User: The target is a bacterial molybdopterin dehydrogenase, possibly just one domain of it, and the binder is a helical minibinder of 88 residues.

Target sequence: MKPASFSFLAPSSLKAVVEAMAEHGEDARILAGGQSLVPLMNLRLSRPEVLISINRCDELDFVRVDDDHLVVGALVRQIDAENHPLVRTECPLLAKALPHVGLPATRNRGTVCGSLAHCDPLAELPAVALALEADLVLTSASGDRVVPAADFFVTDLTTSIEPEEVVAAVRFKRQDPGERSALLEITNGGHSFAVGGVAMRWAMAEGACTMARMAAFGVGSVAQRLVAAEAQLVGSDLGTVAVAAAAALAREEVSPTGDIHADADYRRHFVGVLLERGLLEGEGE

Starting binder: SKLMELLIELAEDKEFRKKFAKENGMSNELVDDFIDDVLDFVLMLIDSMGEEKALELMKKYVEENEDDPKNILANIFRAFVQFVEEKS

Co-folded model of the target and the binder:
């Protein structure tokens, strides 16, 4: 008996996509929108029999405001989000991050949702999603599952998506007027790409920090929210003492793991430095 | 990068797409979607892990799937690797 043929499908609706996913189960993988084959190729244990493109699902090509969220559909390319007026007005942190993602040639092809689904420990957008308290909309034949970004990123190149699901959209919390934002990265000597960084947003009222949200990337297997550092800043004047204390807490709360390219102490140190620098630079905005 | 430029050159070549479609039993419209998606994926790999490791991953996938001529993913990776080697 010959094995089943290897096939490629390009349905024109999200419903048809998820019906094909349900029909083929673990034998199917989404290829398009940057919801990538990397987990499959890294598994080494199975090969897909069906690849499914979402590129013909025009319903997934949108950016809109929905109450207190900015919603970005699965077909929205990184370059289009970078240039989108709603992204710039509603999520300045996202707007500041997008020019750092990949190279110019790849931003016109990669999608926002695809970067999140890829779940690369060194990628900027997972950290932005955590700092913007984002939700992932995961669609299957059974309906939608809305998953906080903090529950979506599980480990390197691994998310909590189920085999029958596709990332249909991401929902970023809208930033309030007057928020400050910063995204800072560090390189490791002669490398041309970042080894880590921090995405941050905060607000000041009457000389006091009223809100802070910060997440680090390149600090382990997934991007990590810096909740202890955030708590140290809220209520403070963001003066030197408070910022230094927050940086110290950020160094302690990250858990760099098994990355043979840079040691744990190096990564802890740079998280603190970038936090301090980001707060100083963002204040001038 | 040089690798990105070469892969884009091949993937956007209309004669290559037509030949690949015929060899793999795909319509011209479907092959356009497929090659665009694979190109996007490979460019993401290059961004993520660098040119050398991305090329190595494609070569490894081709080697591990040489016994399955119906594996269209291996077939496109093979074409990419061969083109890069011709231009090196």
């Amino acid at each position: 008996m010959k094995p089943a043929s290897f096939s490629f499908l390009a349905p024109s609706s999200l419903k048809a996509v998820v019906e094909a996913m349900a029909e083929h189960g673990e034998d199917a993988r989404i290829l398009a929108g940057g919801q990538s084959l990397v987990p499959l190729m890294n598994l080494r244990l199975s090969r897909p029999e069906v690849l499914i493109s979402i590129n013909r699902c025009d319903e997934l090509d949108f950016v809109r405001v929905d109450d207190d969220h900015l919603v970005v559909g699965a077909l929205v390319r990184q370059i289009d989000a970078e240039n989108h007026p709603l992204v710039r007005t509603e999520c300045p942190l996202l707007a500041k991050a997008l020019p750092h993602v990949g190279l110019p040639a790849t931003r016109n092809r990669g999608t926002v949702c695809g970067s999140l689904a890829h779940c690369d420990p060194l990628a900027e957008l997972p950290a932005v999603a955590l700092a913007l308290e984002a939700d992932l909309v995961l669609t299957s034949a059974s309906g939608d599952r809305v998953v906080p970004a903090a529950d979506f990123f599980v480990t390197d190149l691994t998310t909590s998506i189920e085999p029958e699901e596709v990332v249909a959209a991401v929902r970023f919390k809208r930033q309030d007027p007057g928020e400050r934002s910063a995204l800072l990265e560090i390189t490791n000597g002669g490398h041309s790409f970042a080894v880590g960084g921090v995405a941050m947003r905060w607000a000041m009222a009457e000389g006091a920090c009223t809100m802070a949200r910060m997440a680090a990337f390149g600090v382990g297997s997934v991007a990590q929210r810096l909740v202890a550092a955030e708590a140290q800043l809220v209520g403070s004047d963001l003066g030197t003492v408070a910022v230094a204390a927050a940086a110290a807490l950020a160094r302690e709360e990250v858990s760099p793991t098994g990355d043979i390219h840079a040691d744990a102490d190096y990564r802890r140190h740079f998280v603190g430095v970038l936090l301090e620098r980001g707060l100083l630079e963002g204040e001038g905005e | 990068s040089k690798l990105m430029e070469l892969l884009i050159e091949l993937a956007e070549d209309k004669e290559f797409r037509k030949k690949f479609a015929k060899e793999n039993g795909m319509s011209n419209e479907l092959v356009d979607d497929f090659i665009d998606d694979v190109l996007d994926f490979v460019l993401m790999l290059i961004d993520s892990m660098g040119e050398e490791k991305a090329l190595e991953l494609m070569k490894k996938y081709v080697e591990e799937n040489e016994d399955d001529p119906k594996n269209i993913l291996a077939n496109i990776f093979r074409a990419f690797v061969q083109f890069v080697e011709e231009k090196s």

What is the site like?

Expert: The target offers hydrophobic side chains (F6, F8, L31, L37, M41), a glycine-rich loop from A32 to Q35, and a polar region including T106, R109 and H118. The binder lays its third helix across them. All structures and outcomes here come from computation, with no affinity measured. Each step is compared with the template, the best design so far.

User: Is the F34L variant likely to gain or lose affinity?

Expert: It is likely to lose affinity. Binder F34, in the third helix, rests against target F8 and L31, while leucine reaches only F8. The smaller side chain probably fills this hydrophobic patch less well. The starting design remains the template.

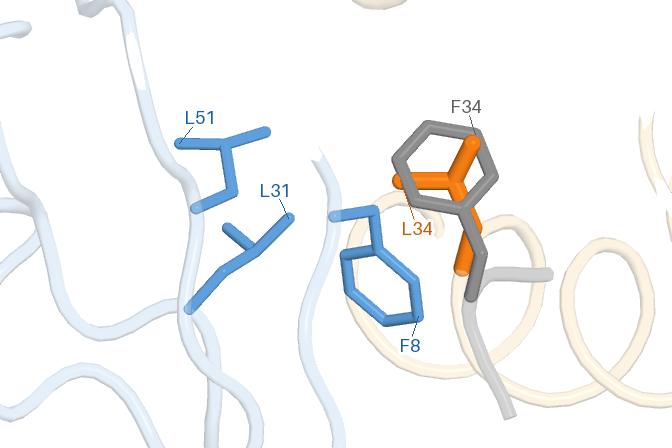
F34L beside target F8, L31 and L51, with the old side chain gray, the new one orange and target residues blue. The close-ups each come from a single predicted structure, whose polar contacts are dashed; the text follows the consensus of the predictions, so the two can differ.

User: Does combining F34L, M44E and D47V undermine what the template does well?

Expert: Yes, the predicted loss is large, and the template stays. Leucine again misses target L31. Glutamate keeps the methionine's contact with target H118 but adds a charge. Valine touches target F193 and gives up the aspartate's hydrogen bond to target T106. Since F34L alone costs less, the other two third-helix substitutions probably add harm, in unknown shares.

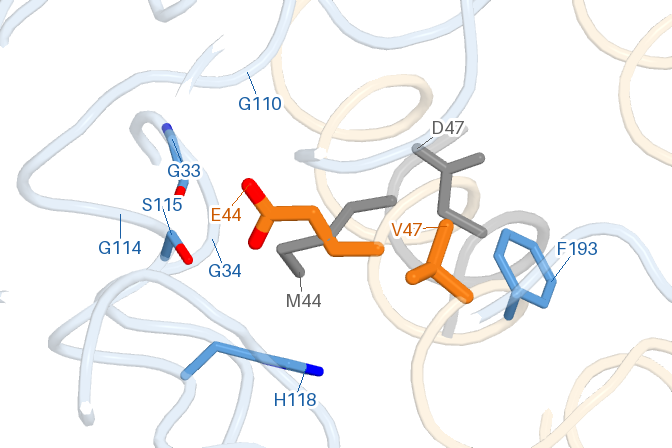
M44E and D47V with target G34, H118 and F193.

User: Is F41E neutral as far as binding goes?

Expert: No, it is predicted to be beneficial, and it enters the template. Binder F41, midway along the third helix, lies against target S36, L37, V38 and M41. Glutamate instead nestles against target L31, G34 and L37, hydrogen bonding to S36 and to the backbone of A32, G34 and L37. Backbone NH groups where a loop enters a helix often suit a carboxylate, which could explain why it beats an aromatic ring.

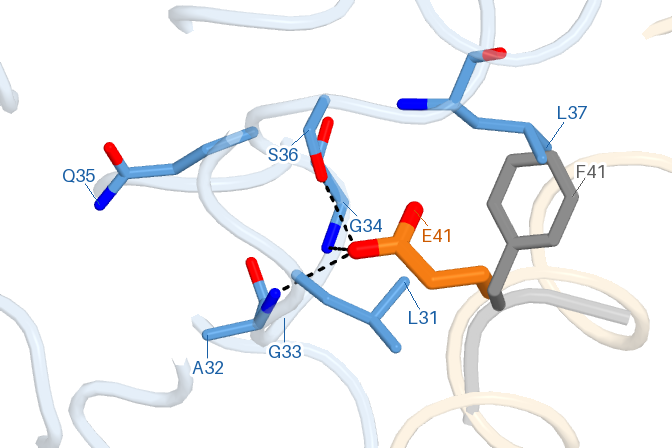
F41E with target L31 through L37.

User: What happens to affinity when L39K and E41R are introduced?

Expert: Predicted affinity falls sharply, so neither is kept. Binder L39 leans on target R109, and lysine brings a like charge there. Arginine at 41 retains a hydrogen bond to the target's A32 backbone but loses those to G34, S36 and L37. Either charge repulsion or the lost bonds could be responsible.

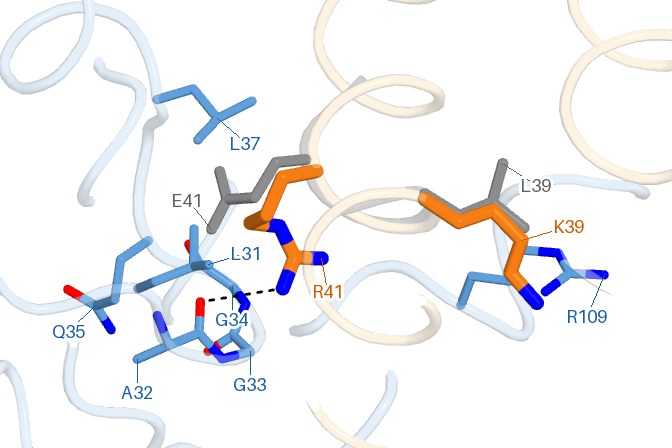
E41R and L39K with target A32, G34, L37 and R109.

User: Does K70R enhance binding?

Expert: No, modelled binding is about the same, and the template keeps lysine. This binder loop residue shifts from target S5 to A4, and binder D67 gains a salt bridge to target R47. One long, positive side chain seems to serve as well as the other.

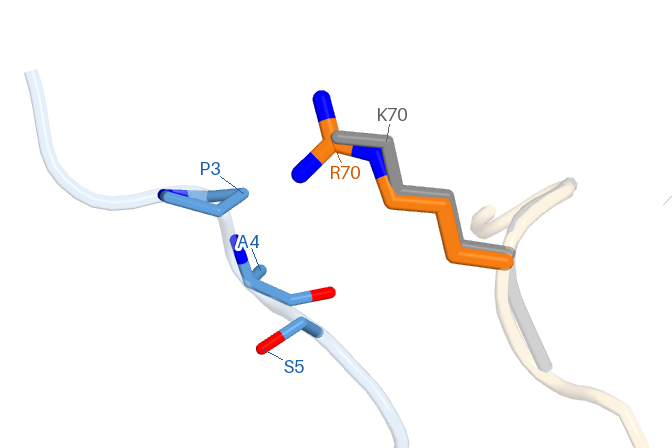
K70R near target P3, A4 and S5.

User: Should I expect I8M, D37A and M44Q together to boost binding?

Expert: Yes, a boost is likely, and all three join the template. Binder position 8, in the first helix, makes no lasting target contact with either side chain. Alanine at 37 gives up hydrogen bonds to target S53 and N55, keeps L31 and adds F8, while binder D40 now bonds to N55. Glutamine at 44 keeps target G34 and adds H118. Removing a charge beside hydrophobic residues may help, but no substitution is tested alone.

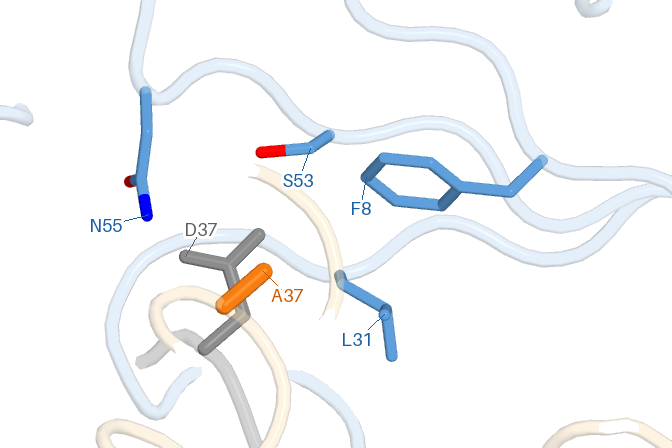
D37A with target F8, L31, S53 and N55.

User: Would D47E with S48D gain or lose affinity?

Expert: The pair would probably lose affinity, and is set aside. Binder D47 touches target G102 and hydrogen bonds to T106, whereas the longer glutamate keeps only G102. Binder S48, next along the helix, hydrogen bonds to target H118 and D120; aspartate keeps only the H118 bond. Side-chain length may matter at 47, and an acid is a poor partner for target D120.

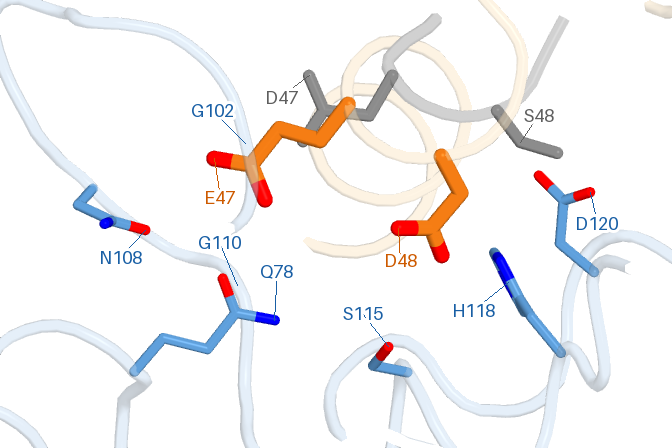
D47E and S48D with target G102, H118 and D120.

User: Do E41A and S48E undermine the template?

Expert: Yes, severely in the prediction, so the template is unchanged. Alanine still touches target L37 but cannot make the glutamate's hydrogen bonds to the backbone from A32 to L37. Glutamate at 48 holds target H118, but replaces the bond to D120 with a nearby like charge. Both plausibly contribute.

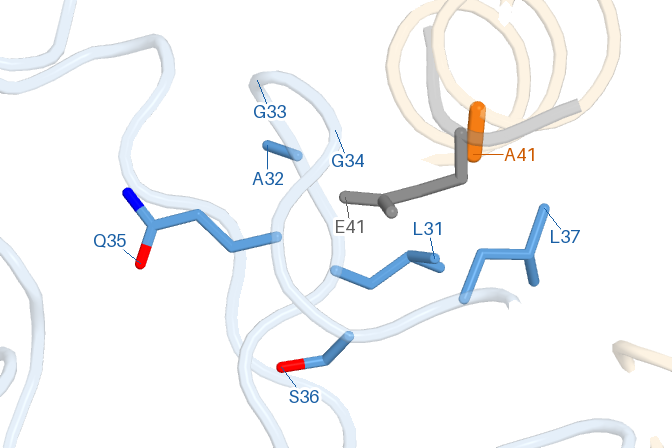
E41A with target L31 through L37.

User: Is I76L a neutral change?

Expert: Yes, it is predicted to be neutral, and isoleucine stays. Neither side chain at this fifth-helix position touches the target consistently. Some contacts fade elsewhere, including binder F77 on target L37, without an evident cost.

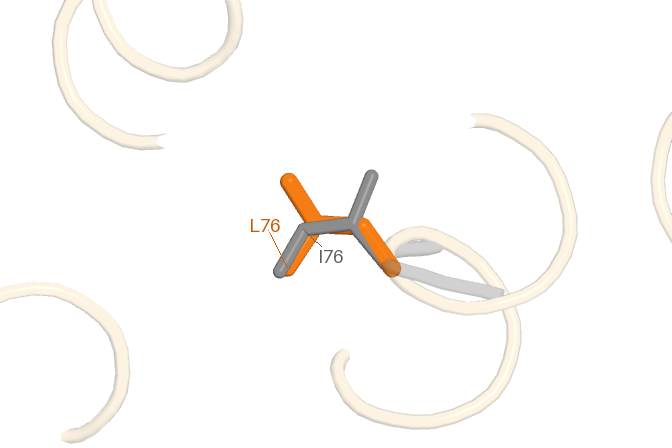
I76L, with no target residue close enough to be drawn.

User: What happens to affinity with E41K and D67L?

Expert: Computed affinity drops steeply, and both are discarded. Lysine lies against target L31 and L40 with none of the glutamate's backbone hydrogen bonds, as expected of a side chain that cannot accept them. Binder D67, in a loop, only grazes target R47, and leucine makes no lasting contact. That points toward E41K as the main cause, without isolating it.

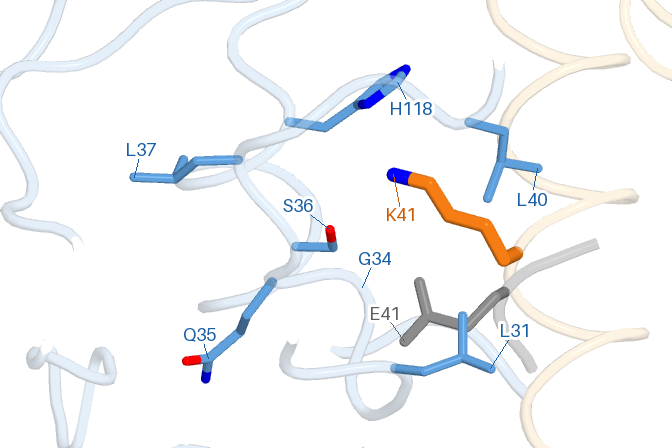
E41K with target L31, G34, L37 and L40.

User: Does the variant with L43M and K70I enhance binding?

Expert: Yes, it enhances predicted binding and becomes the template. Methionine at 43, in the third helix, keeps target T106 but lets go of R109. Where binder K70 touches only target S5, isoleucine covers A4, S5 and F6. A branched hydrophobic side chain may fit this stretch better than lysine or arginine, though L43M could share the credit.

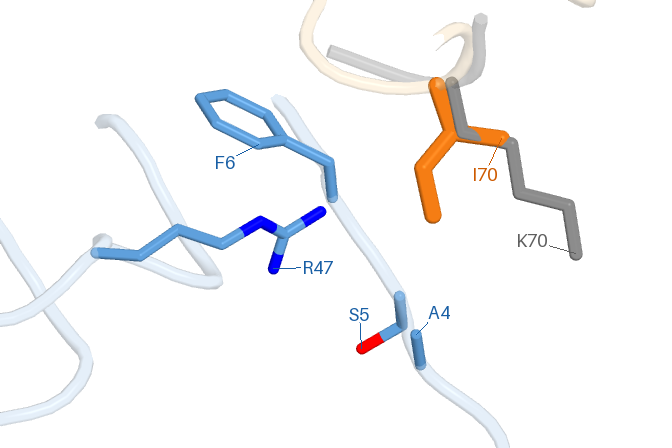
K70I with target A4, S5, F6 and R47.

User: Should I expect N71E to boost binding?

Expert: No, expect a decline, so asparagine stays. Binder N71, in the loop before the fifth helix, sits against target F6, while glutamate has no stable partner. A charged group may prefer water to that aromatic ring. Binder A37 also loses target F8, and binder L45 loses target M41.

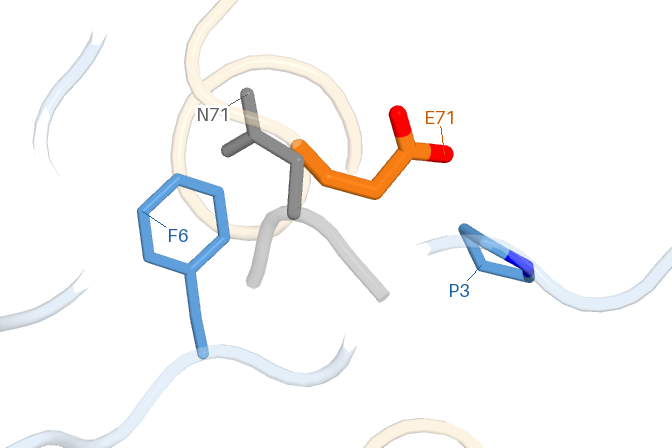
N71E near target P3 and F6.

User: Are L45K, I70V and I72W together likely to gain or lose affinity?

Expert: They are likely to lose a great deal, and none is carried forward. Lysine at 45, in the third helix, keeps the leucine's contacts with target V38 and M41 but puts a charge against them. The shorter valine at 70 only brushes target A4, F6 and R47. Tryptophan at 72, in the fifth helix, meets target F6 and F8 as isoleucine does, perhaps with too much bulk. Their effects cannot be separated.

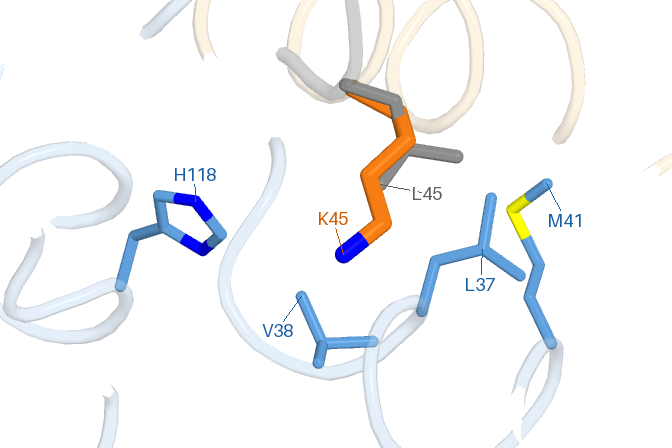
L45K with target L37, V38, M41 and H118.

User: Does combining L39Q, D47I and F77L undermine the template?

Expert: Yes, modelled binding is much weaker, and the template stands. Glutamine at 39 adds a hydrogen bond to target R109. However, isoleucine at 47 loses the aspartate's bonds to target T106 and the L103 backbone. Binder F77, in the fifth helix, covers target L37 and M41, while leucine scarcely reaches M41. These losses probably outweigh the new bond.

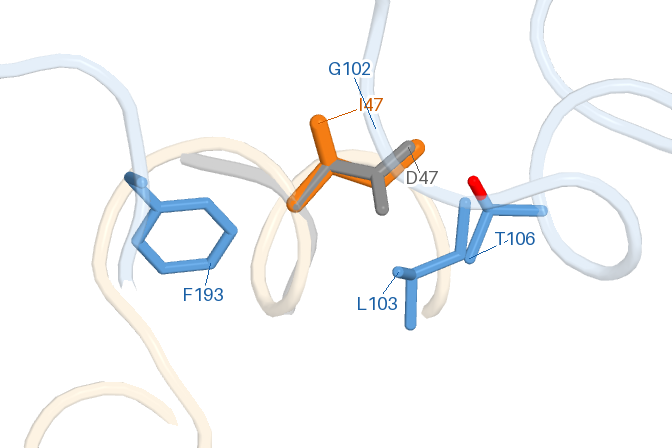
D47I with target G102, L103, T106 and F193.

User: Which design is best overall?

Expert: The one carrying I8M, D37A, F41E, L43M, M44Q and K70I. It is predicted to bind far better than the starting design, with a confidently modelled interface.

Final binder: SKLMELLMELAEDKEFRKKFAKENGMSNELVDDFIDAVLDEVMQLIDSMGEEKALELMKKYVEENEDDPINILANIFRAFVQFVEEKS

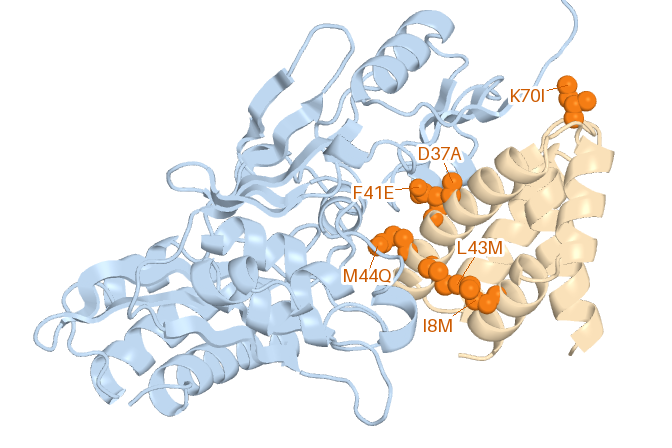
The whole final complex, with the target pale blue, the binder pale orange and side chains that differ from the start as orange spheres.

User: What does this target want from a binder?

Expert: The predictions most clearly favor glutamate at binder position 41, hydrogen bonding to the target backbone between A32 and L37. They also favor phenylalanine at 34 over leucine, and asparagine at 71 over glutamate, beside target F8 and F6 respectively.

The evidence elsewhere comes from combined substitutions and is less certain. It favors aspartate at binder 47 for target T106, serine at 48 for target H118 and D120, and glutamine at 44. Hydrophobic side chains appear to suit binder 37 (alanine), 43 (methionine), 45 (leucine), 70 and 72 (isoleucine) and 77 (phenylalanine).

The predictions argue against replacing binder E41 or D47, placing a positive charge beside target R109 or an acid beside target D120, and putting charges against the target's hydrophobic patches.